# Reshaping an antibody interface against a bacterial thioesterase-like protein

The target is a bacterial fluoroacetyl-CoA-specific thioesterase-like domain-containing protein: MKTESLMPGLTRTQTYETGERMRATQLQSDVFSTPAMIGLMEGTCVRLTEPFLDENEQTVGIHVDVYHTAATKIGQSVTITAELLEVKGNKIRYAVTAKNDSGTQIGHGTHWRAVINTKKFSKE

The starting binder is an antibody Fv: VH: QVQLVQSGAEVKKPGASVKVSCKASGYTITDYIMNWMRQAPGQGLEWMGWIFALANKITYADKFQGRVTFTLDTSISTAYMELSRLRSDDTAVYYCARNGSVSEPPLVPTIWGQGTLVTVSS VL: DVVMTQSPLSLPVTLGQPASISCRSSQSLQYGLFLIYLHWYLQKPGQSPQLLIYEASRRFSGVPDRFSGSGSGTDFTLKISRVEAEDVGVYYCMQDLNGKYTFGQGTKLEIK

Structure prediction before any mutation:
Amino acid sequence: MKTESLMPGLTRTQTYETGERMRATQLQSDVFSTPAMIGLMEGTCVRLTEPFLDENEQTVGIHVDVYHTAATKIGQSVTITAELLEVKGNKIRYAVTAKNDSGTQIGHGTHWRAVINTKKFSKE
Amino acid sequence: QVQLVQSGAEVKKPGASVKVSCKASGYTITDYIMNWMRQAPGQGLEWMGWIFALANKITYADKFQGRVTFTLDTSISTAYMELSRLRSDDTAVYYCARNGSVSEPPLVPTIWGQGTLVTVSS
Amino acid sequence: DVVMTQSPLSLPVTLGQPASISCRSSQSLQYGLFLIYLHWYLQKPGQSPQLLIYEASRRFSGVPDRFSGSGSGTDFTLKISRVEAEDVGVYYCMQDLNGKYTFGQGTKLEIK
């Protein structure tokens, strides 16, 4: 991992339209699920730091500490913001937030990802 | 308004080198990935690599490794692609193209230069 | 090393009719639950390429809503609900997994 340019404060904000694959299947209504929110937060973190990784590096998730604080109906949009907080060795910590169409925060917390070398365990 | 304006068409002999320029305006050239692509006559798009000064990174497509060099001159907001040891099958239109950024998605080429025809003939 | 295979390579279409283009990758372009490294470009005659769809299904700014993208894993589709004369050109899928890009061969859309 090349850390020279991974500065705390880097942010990425992305809006996602919610759909059937994101529905909480155990509820009576069409509600955006916590696992889907976490998945969108994870993807936003991945894209935030990806341009700064080496050609054979990826990140993998190692810790999630988030709260899902309000419901969102499927078909509405959610906006995810990821912020780089720190780099410790091969690990990156992010702050994550989620907001609905009205600007209400529906989730927040932190996420850790580890940088791995994809060629280390290649089939060759 | 973001623009990429490339240098004019070039005719080269086999074995020579060519250096294509791409002048950027409307943004800070070091803050965005700049790609180079080419397209041989009647053929598809081929990615040659990118340069990203903010990350201090250059990535070359394997096919061009050892023959291509990307540079930036930040004082005149210009990217360069130099291809050496030219062959007739290097005849193509060469494009520069800028990605979006982490704060201006998408993170793939969104702004393209007009293209530069390079003809390699004996 | 990711190979992108488009089908069909030539697509004649009657004005106002739907069109569909397939793209298959040699490895999965999906990372995690929802991140997809597949994009669609259009090159109109005599022009530079332009982005249509990014991350499989997201329309780029200014792209008409008759264009839609779908797919996951290794199989992706671009659809045009009603082809217009301005849609003529060559369509490319492109992947950016692992920071190295690959284009499909292109699909030439033309009006019958």
């Amino acid at each position: 991992m090349k850390t020279e340019s991974l500065m705390p404060g880097l942010t990425r904000t992305q809006t996602y339209e919610t759909g059937e694959r994101m529905r909480a299947t155990q509820l009576q209504s069409d509600v955006f699920s916590t696992p889907a929110m976490i998945g969108l937060m994870e993807g936003t973190c991945v894209r935030l730091t990806e341009p700064f990784l080496d050609e054979n590096e990826q990140t993998v998730g190692i810790h999630v500490d988030v709260y899902h604080t309000a419901a969102t109906k499927i078909g509405q949009s959610v906006t995810i913001t990821a912020e780089l907080l720190e780099v410790k060795g091969n690990k990156i910590r992010y702050a994550v937030t989620a907001k609905n169409d009205s600007g209400t925060q529906i989730g927040h917390g932190t996420h850790w990802r580890a940088v791995i070398n994809t060629k280390k365990f290649s089939k060759e | 308004q973001v623009q990429l304006v490339q240098s004019g068409a070039e005719v080269k002999k086999p074995g020579a080198s060519v250096k294509v320029s791409c002048k950027a305006s409307g943004y800070t050239i070091t803050d965005y990935i700049m790609n180079w692509m080419r397209q041989a006559p009647g053929q598809g798009l081929e990615w040659m690599g990118w340069i990203f000064a903010l990350a201090n990174k250059i990535t070359y497509a394997d096919k061009f490794q050892g023959r291509v060099t990307f540079t930036l001159d930040t004082s005149i907001s210009t990217a360069y692609m130099e291809l050496s040891r030219l062959r007739s099958d290097d005849t193509a239109v060469y494009y520069c193209a800028r990605n979006g950024s982490v704060s201006e998605p998408p993170l793939v080429p969104t702004i393209w230069g007009q293209g530069t025809l390079v003809t390699v003939s004996s | 090393d990711v190979v992108m295979t488009q089908s069909p390579l030539s697509l004649p279409v009657t004005l106002g009719q739907p069109a569909s283009i397939s793209c298959r990758s040699s490895q999965s372009l999906q990372y995690g639950l929802f991140l997809i490294y597949l994009h669609w470009y259009l090159q109109k005659p005599g022009q530079s390429p332009q982005l249509l769809i990014y991350e499989a299904s997201r329309r780029f700014s200014g792209v008409p809503d008759r264009f839609s993208g779908s797919g996951s894993g290794t199989d992706f589709t671009l659809k045009i609900s009603r082809v217009e004369a301005e849609d003529v050109g060559v369509y490319y899928c492109m992947q950016d997994l692992n920071g190295k890009y690959t284009f499909g061969q292109g699909t030439k859309l033309e009006i019958k």

H: and L: mark the binder's heavy and light chains, and unprefixed residues belong to the target. Numbering is sequential along each chain.

The site centers on a target helix bearing Val46, Arg47, Glu50, Pro51 and Phe52. CDR-H2 covers Pro51 and Phe52, CDR-H3 reaches toward Arg12, and CDR-L1 lies along Ala36 to Glu50.

Each variant applies swaps to the parent, the best design so far. All structures and outcomes are computed predictions, untested by experiment.

## Variant 1

L:L35I/L:H39M/L:D96A shows a large predicted loss in affinity. In the parent, L:Leu35 rests on Gly43, Val46 and Arg47, L:His39 grazes Arg47, and L:Asp96 forms a salt bridge with it. Alanine cannot keep that bridge, but the new complex is too uncertain to reveal which swap matters.

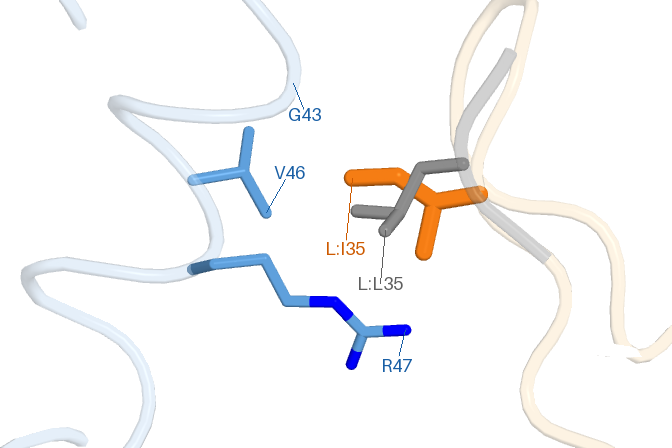
L:L35I beside Gly43, Val46 and Arg47, with the old side chain gray, the new one orange and target residues blue. The close-ups each come from a single predicted structure, whose polar contacts are dashed; the text counts only contacts that most of the models share.

## Variant 2

The predicted binding call for H:N56G is essentially no change. This CDR-H2 position trades a glancing contact with Ser5 for one with Lys2, suggesting that its side chain contributes little. The parent stays.

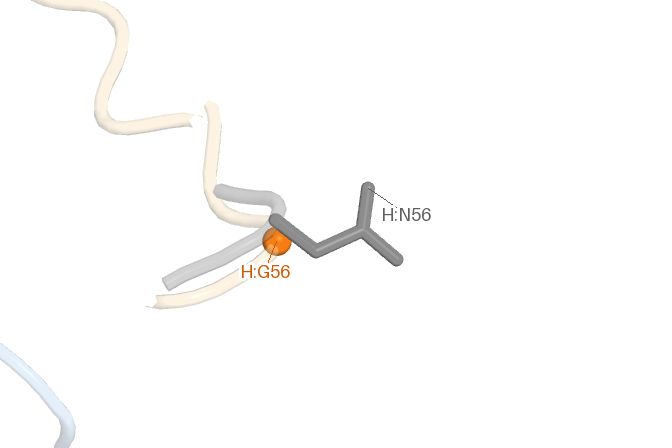
H:N56G, with no target residue near enough to draw.

## Variant 3

Here's the takeaway for L:H39D: predicted binding improves, making this the parent. Histidine only brushes Arg47, and aspartate has no lasting target contact. In CDR-H3, H:Ser103 gains a backbone-to-backbone hydrogen bond with Thr13 and H:Pro105 meets Gln14, while H:Val102 leaves Leu48. The benefit may therefore be indirect.

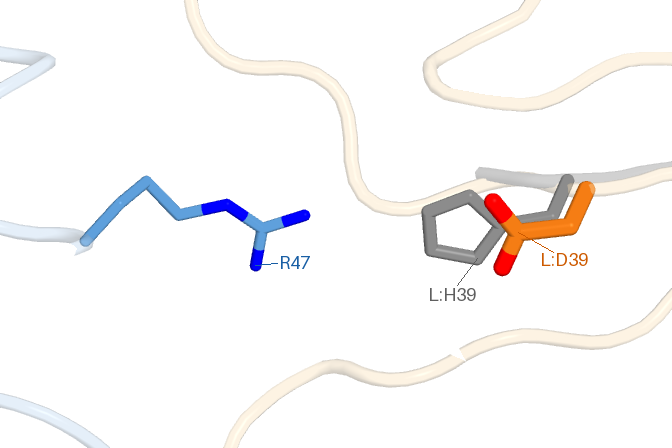
L:H39D with target Arg47.

## Variant 4

With the parent as the baseline, L:Y31R/L:R58Q raises predicted affinity, and both swaps carry forward. L:Tyr31 contacts Val46 and hydrogen-bonds to Arg113 and the Thr59 backbone, whereas L:Arg31 lies against target Gln58. L:Gln58 loses the arginine's hydrogen bond to the Thr15 backbone.

Meanwhile, H:Pro105 and H:Leu107 gain packing against Arg12, which may offset the lost bonds. Neither swap can be credited alone.

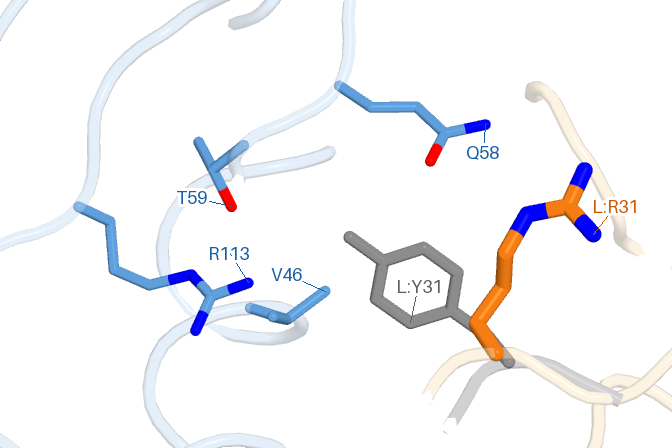
L:Y31R with target Val46, Gln58, Thr59 and Arg113.

## Variant 5

Relative to the parent, H:V102I seems to leave modelled complex formation unaffected and is not kept. The longer side chain preserves the backbone hydrogen bond to Arg12 and the contact with Phe52, but loses Pro51. Its extra carbon brings no evident advantage here.

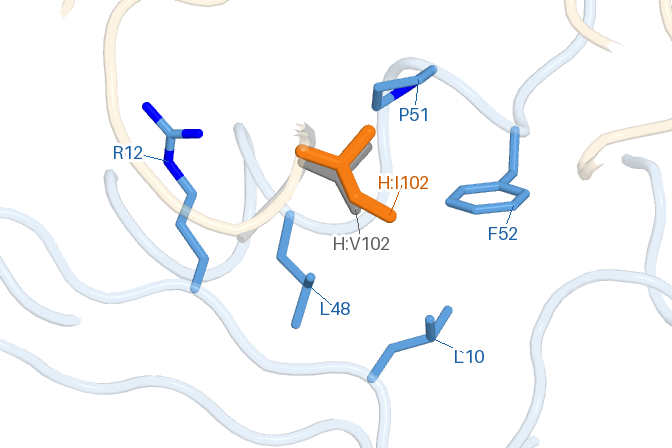
H:V102I with target Arg12, Pro51 and Phe52.

## Variant 6

H:A55I is predicted to be a strongly affinity-reducing change. Isoleucine keeps alanine's contact with Phe52 and adds Lys2. However, H:Phe52 and H:Val102 both lose target Phe52, and H:Val102 loses its bond to Arg12. The branched side chain probably crowds its neighbors off this hydrophobic patch.

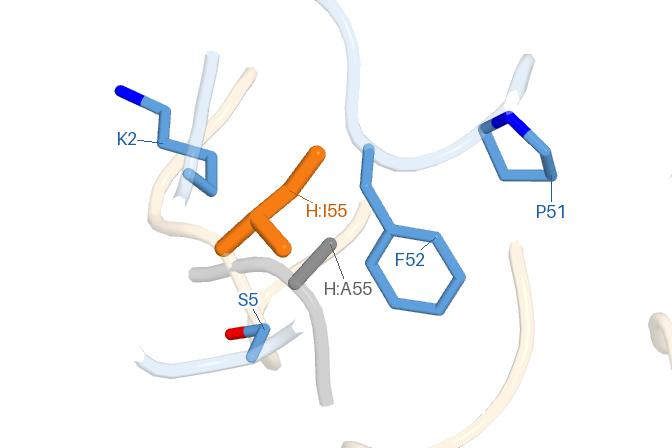
H:A55I with target Lys2, Ser5, Pro51 and Phe52.

## Variant 7

H:N56G/H:V102I shows no appreciable change in predicted affinity, so the parent stays. H:Gly56 skims Ser5, while H:Ile102 retains valine's contacts with Arg12, Pro51 and Phe52. Arg12 gains a hydrogen bond from the H:Glu104 backbone but loses H:Pro105, possibly an even trade.

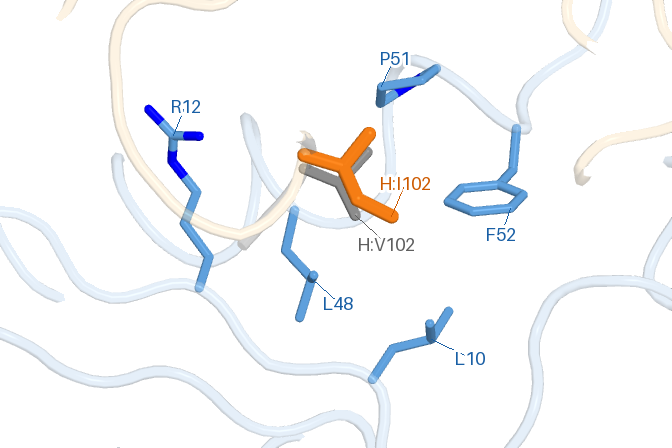
H:V102I amid target Leu10, Arg12, Leu48, Pro51 and Phe52.

## Variant 8

The predicted binding call for H:N56G/L:F34G/L:D39H is a loss. Glycine removes the L:Phe34 ring that covers Met22, Ala36, Gly39 and Leu40, although L:Leu33 takes over much of that surface. H:Gly56 and L:His39 make only marginal contacts. Arg12 also loses its bond from H:Val102 and its packing with H:Pro105, so the cost could lie in either chain.

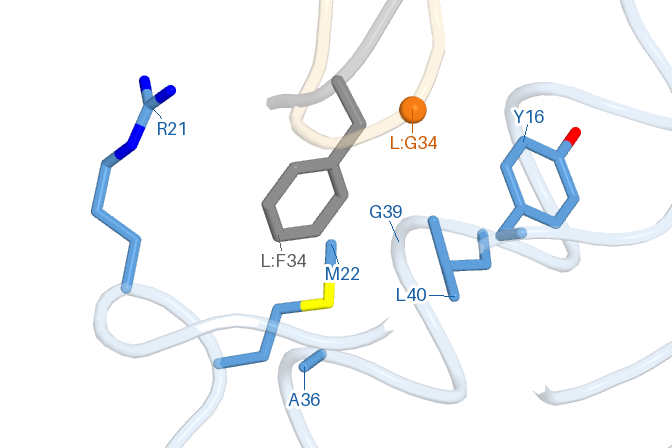
L:F34G with target Met22, Ala36, Gly39 and Leu40.

## Variant 9

Here's the takeaway for H:L54K/L:R31Y: predicted binding holds steady, and the parent remains. H:Lys54 exchanges leucine's packing against Phe52 for a backbone hydrogen bond to Ser5. L:Tyr31 leaves target Gln58 and recovers Val46, Thr59 and Arg113, while CDR-H3 loses packing against Arg12 and Phe52. These effects may cancel.

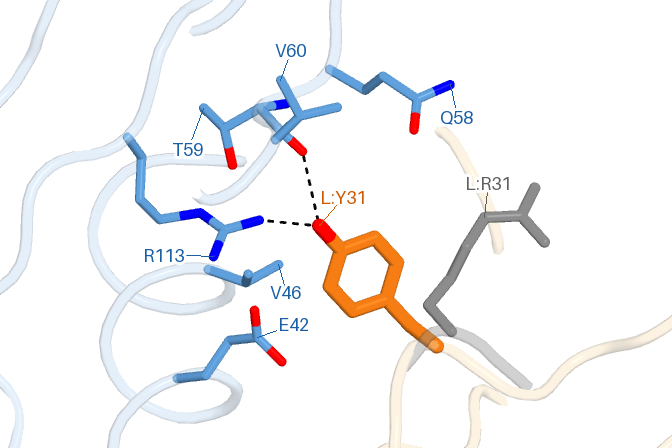
L:R31Y with target Val46, Gln58, Thr59 and Arg113.

## Variant 10

Against the parent, H:A55M/L:L35S sharply lowers predicted affinity. Methionine touches Lys2 and Phe52, but H:Phe52 and H:Leu54 lose their hold on target Phe52. Small, polar L:Ser35 gives up leucine's packing against Gly43 and Val46. Crowding in one loop and lost hydrophobic cover in the other are both plausible causes.

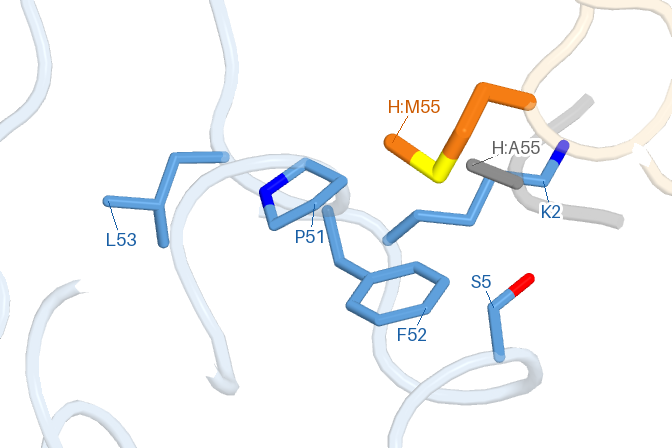
H:A55M with target Lys2, Pro51 and Phe52.

## Variant 11

Relative to the current parent, H:N56G seems to leave modelled complex formation unaffected. Asparagine has no stable contact here, and glycine merely grazes Lys2 and Ser5. H:Val102 slips off Phe52 without evident cost. The swap is not kept.

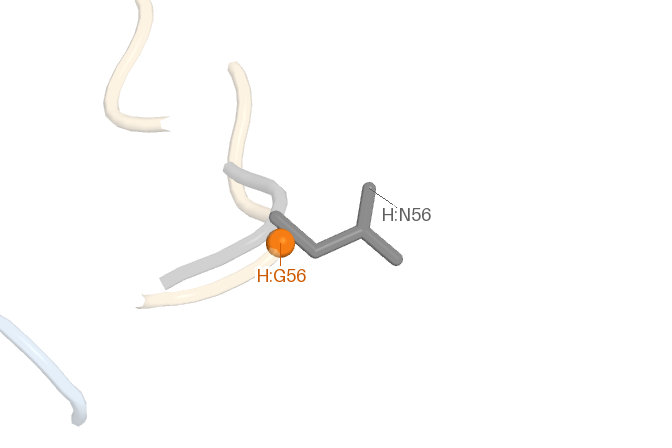
H:N56G, with no target residue within drawing range.

## Variant 12

H:A55P/H:S103D/L:Q30M is predicted to be a strongly affinity-reducing combination. H:Pro55 keeps Phe52 and adds Lys2, while H:Asp103 replaces the backbone pairing with Thr13 by a hydrogen bond to Thr11. H:Val102 shifts from Pro51 and Phe52 onto Thr11 and Arg12, losing its backbone bond. L:Met30, like glutamine, only brushes Arg21. CDR-H3 appears to fall out of register with the target strand.

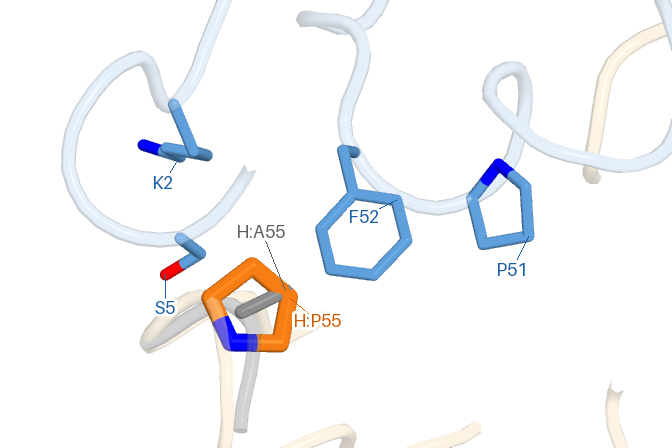
H:A55P with target Lys2, Ser5, Pro51 and Phe52.

## Variant 13

H:V102I/L:F34G/L:D39H shows a predicted gain in affinity and becomes the parent. With the L:Phe34 ring gone, L:Leu33 covers Met22 and Ala36, and the restored L:His39 grazes Arg47. H:Ile102 keeps Phe52 and the Arg12 bond, and H:Ala55 gains a backbone hydrogen bond to Ser5. CDR-H3 also gives up some packing against Arg12, Arg47 and Pro51.

Variant 8 has the same light-chain swaps but loses the Arg12 bond. Isoleucine may help preserve it in this setting, despite being neutral alone. A swap's value can depend on its companions.

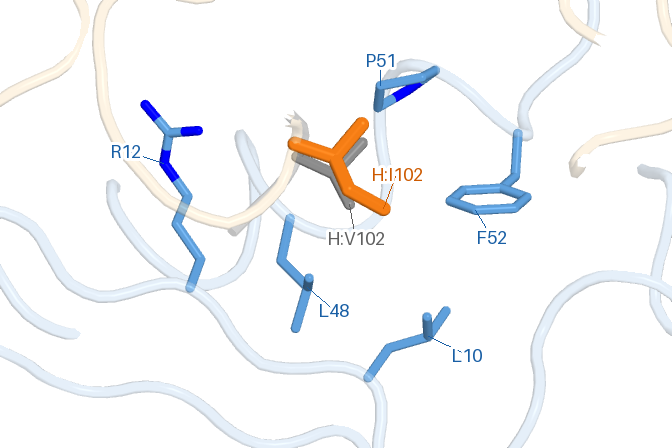
H:V102I near target Arg12, Pro51 and Phe52.

## Variant 14

The predicted binding call for H:L54K/H:N56G is essentially no change, and the parent stays. Lysine loosens leucine's contact with Phe52, but H:Lys57 picks up that ring. H:Gly56 gains a backbone hydrogen bond to Lys2 as H:Ala55 loses its bond to Ser5. The loop seems to redistribute its contacts without net benefit.

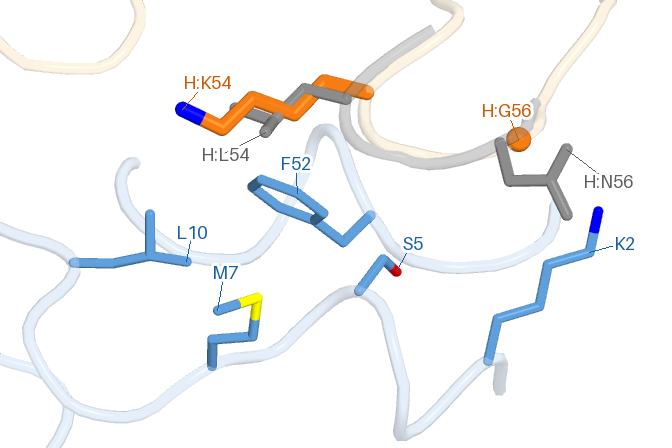
H:L54K/H:N56G with target Lys2, Ser5, Leu10 and Phe52.

## Variant 15

Here's the takeaway for L:Y37K: predicted binding deteriorates sharply. Tyrosine lies against both Arg47 and Glu50 and hydrogen-bonds to Glu50. Lysine forms a salt bridge with Glu50 but puts positive charge beside Arg47, and L:Leu35 loses Gly43. Repulsion and the missing ring probably outweigh the gains, which include a bridge from L:Glu55 to Arg47.

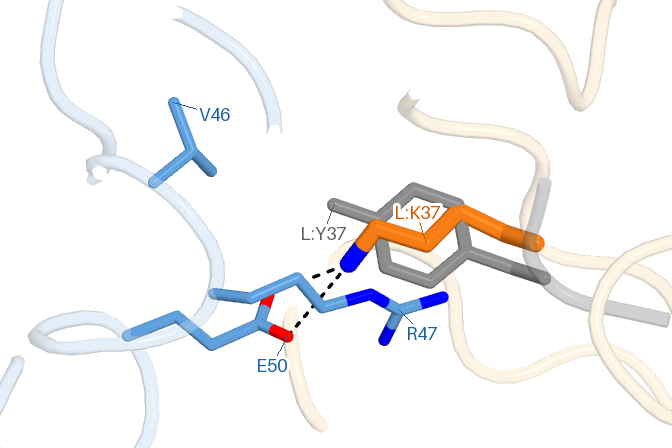
L:Y37K with target Val46, Arg47 and Glu50.

## Variant 16

With the parent as the baseline, H:P105K/L:N98S/L:K100R lowers predicted affinity. H:Lys105 trades proline's packing against Gln14 for a backbone hydrogen bond to Arg12. L:Ser98 drops faint contacts with target Glu55 and Gln58, and L:Arg100 keeps the salt bridge to target Glu55 without lysine's packing. H:Leu107 moves from Pro51 to Arg12 and Arg47. Losing proline's rigidity may contribute, but no swap is isolated.

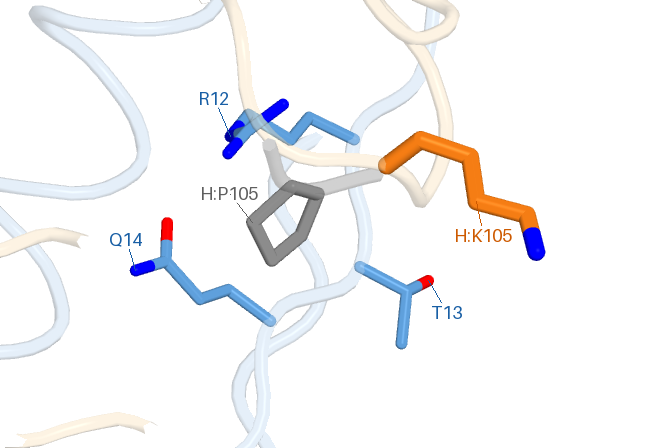
H:P105K with target Arg12, Thr13 and Gln14.

## The resulting design

Variant 13 is the overall best, with predicted binding far better than the start. It carries H:V102I/L:Y31R/L:F34G/L:R58Q, with L:His39 back as it began.

Final sequence: VH: QVQLVQSGAEVKKPGASVKVSCKASGYTITDYIMNWMRQAPGQGLEWMGWIFALANKITYADKFQGRVTFTLDTSISTAYMELSRLRSDDTAVYYCARNGSISEPPLVPTIWGQGTLVTVSS VL: DVVMTQSPLSLPVTLGQPASISCRSSQSLQRGLGLIYLHWYLQKPGQSPQLLIYEASQRFSGVPDRFSGSGSGTDFTLKISRVEAEDVGVYYCMQDLNGKYTFGQGTKLEIK

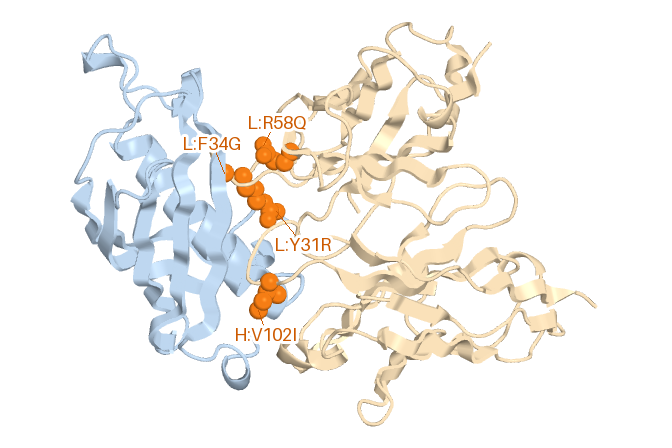
The final complex, with the target pale blue, the binder pale orange and side chains that differ from the start as orange spheres.

## What this target wants

The predictions favor snug hydrophobic cover over target Pro51 and Phe52, supplied by H:Phe52, H:Leu54, H:Ile102 and H:Leu107 around a small H:Ala55. They also favor a CDR-H3 that follows the target strand, with backbone bonds from H:Ile102 to Arg12 and H:Ser103 to Thr13, and H:Pro105 against Gln14.

On the light chain, they favor aliphatic L:Leu35 against the helix, neutral aromatic L:Tyr37 across Arg47 and Glu50, acidic L:Asp96 opposite Arg47, and basic L:Lys100 opposite target Glu55. In some combinations, L:Leu33 can replace the L:Phe34 ring on Met22 and Ala36. H:N56G and H:L54K appear tolerated without helping.

The predictions argue against enlarging H:Ala55 or replacing L:Tyr37 with a positive charge. Less certainly, because those swaps come in groups, they also argue against disturbing L:Leu35, L:Asp96 or the CDR-H3 backbone pairing.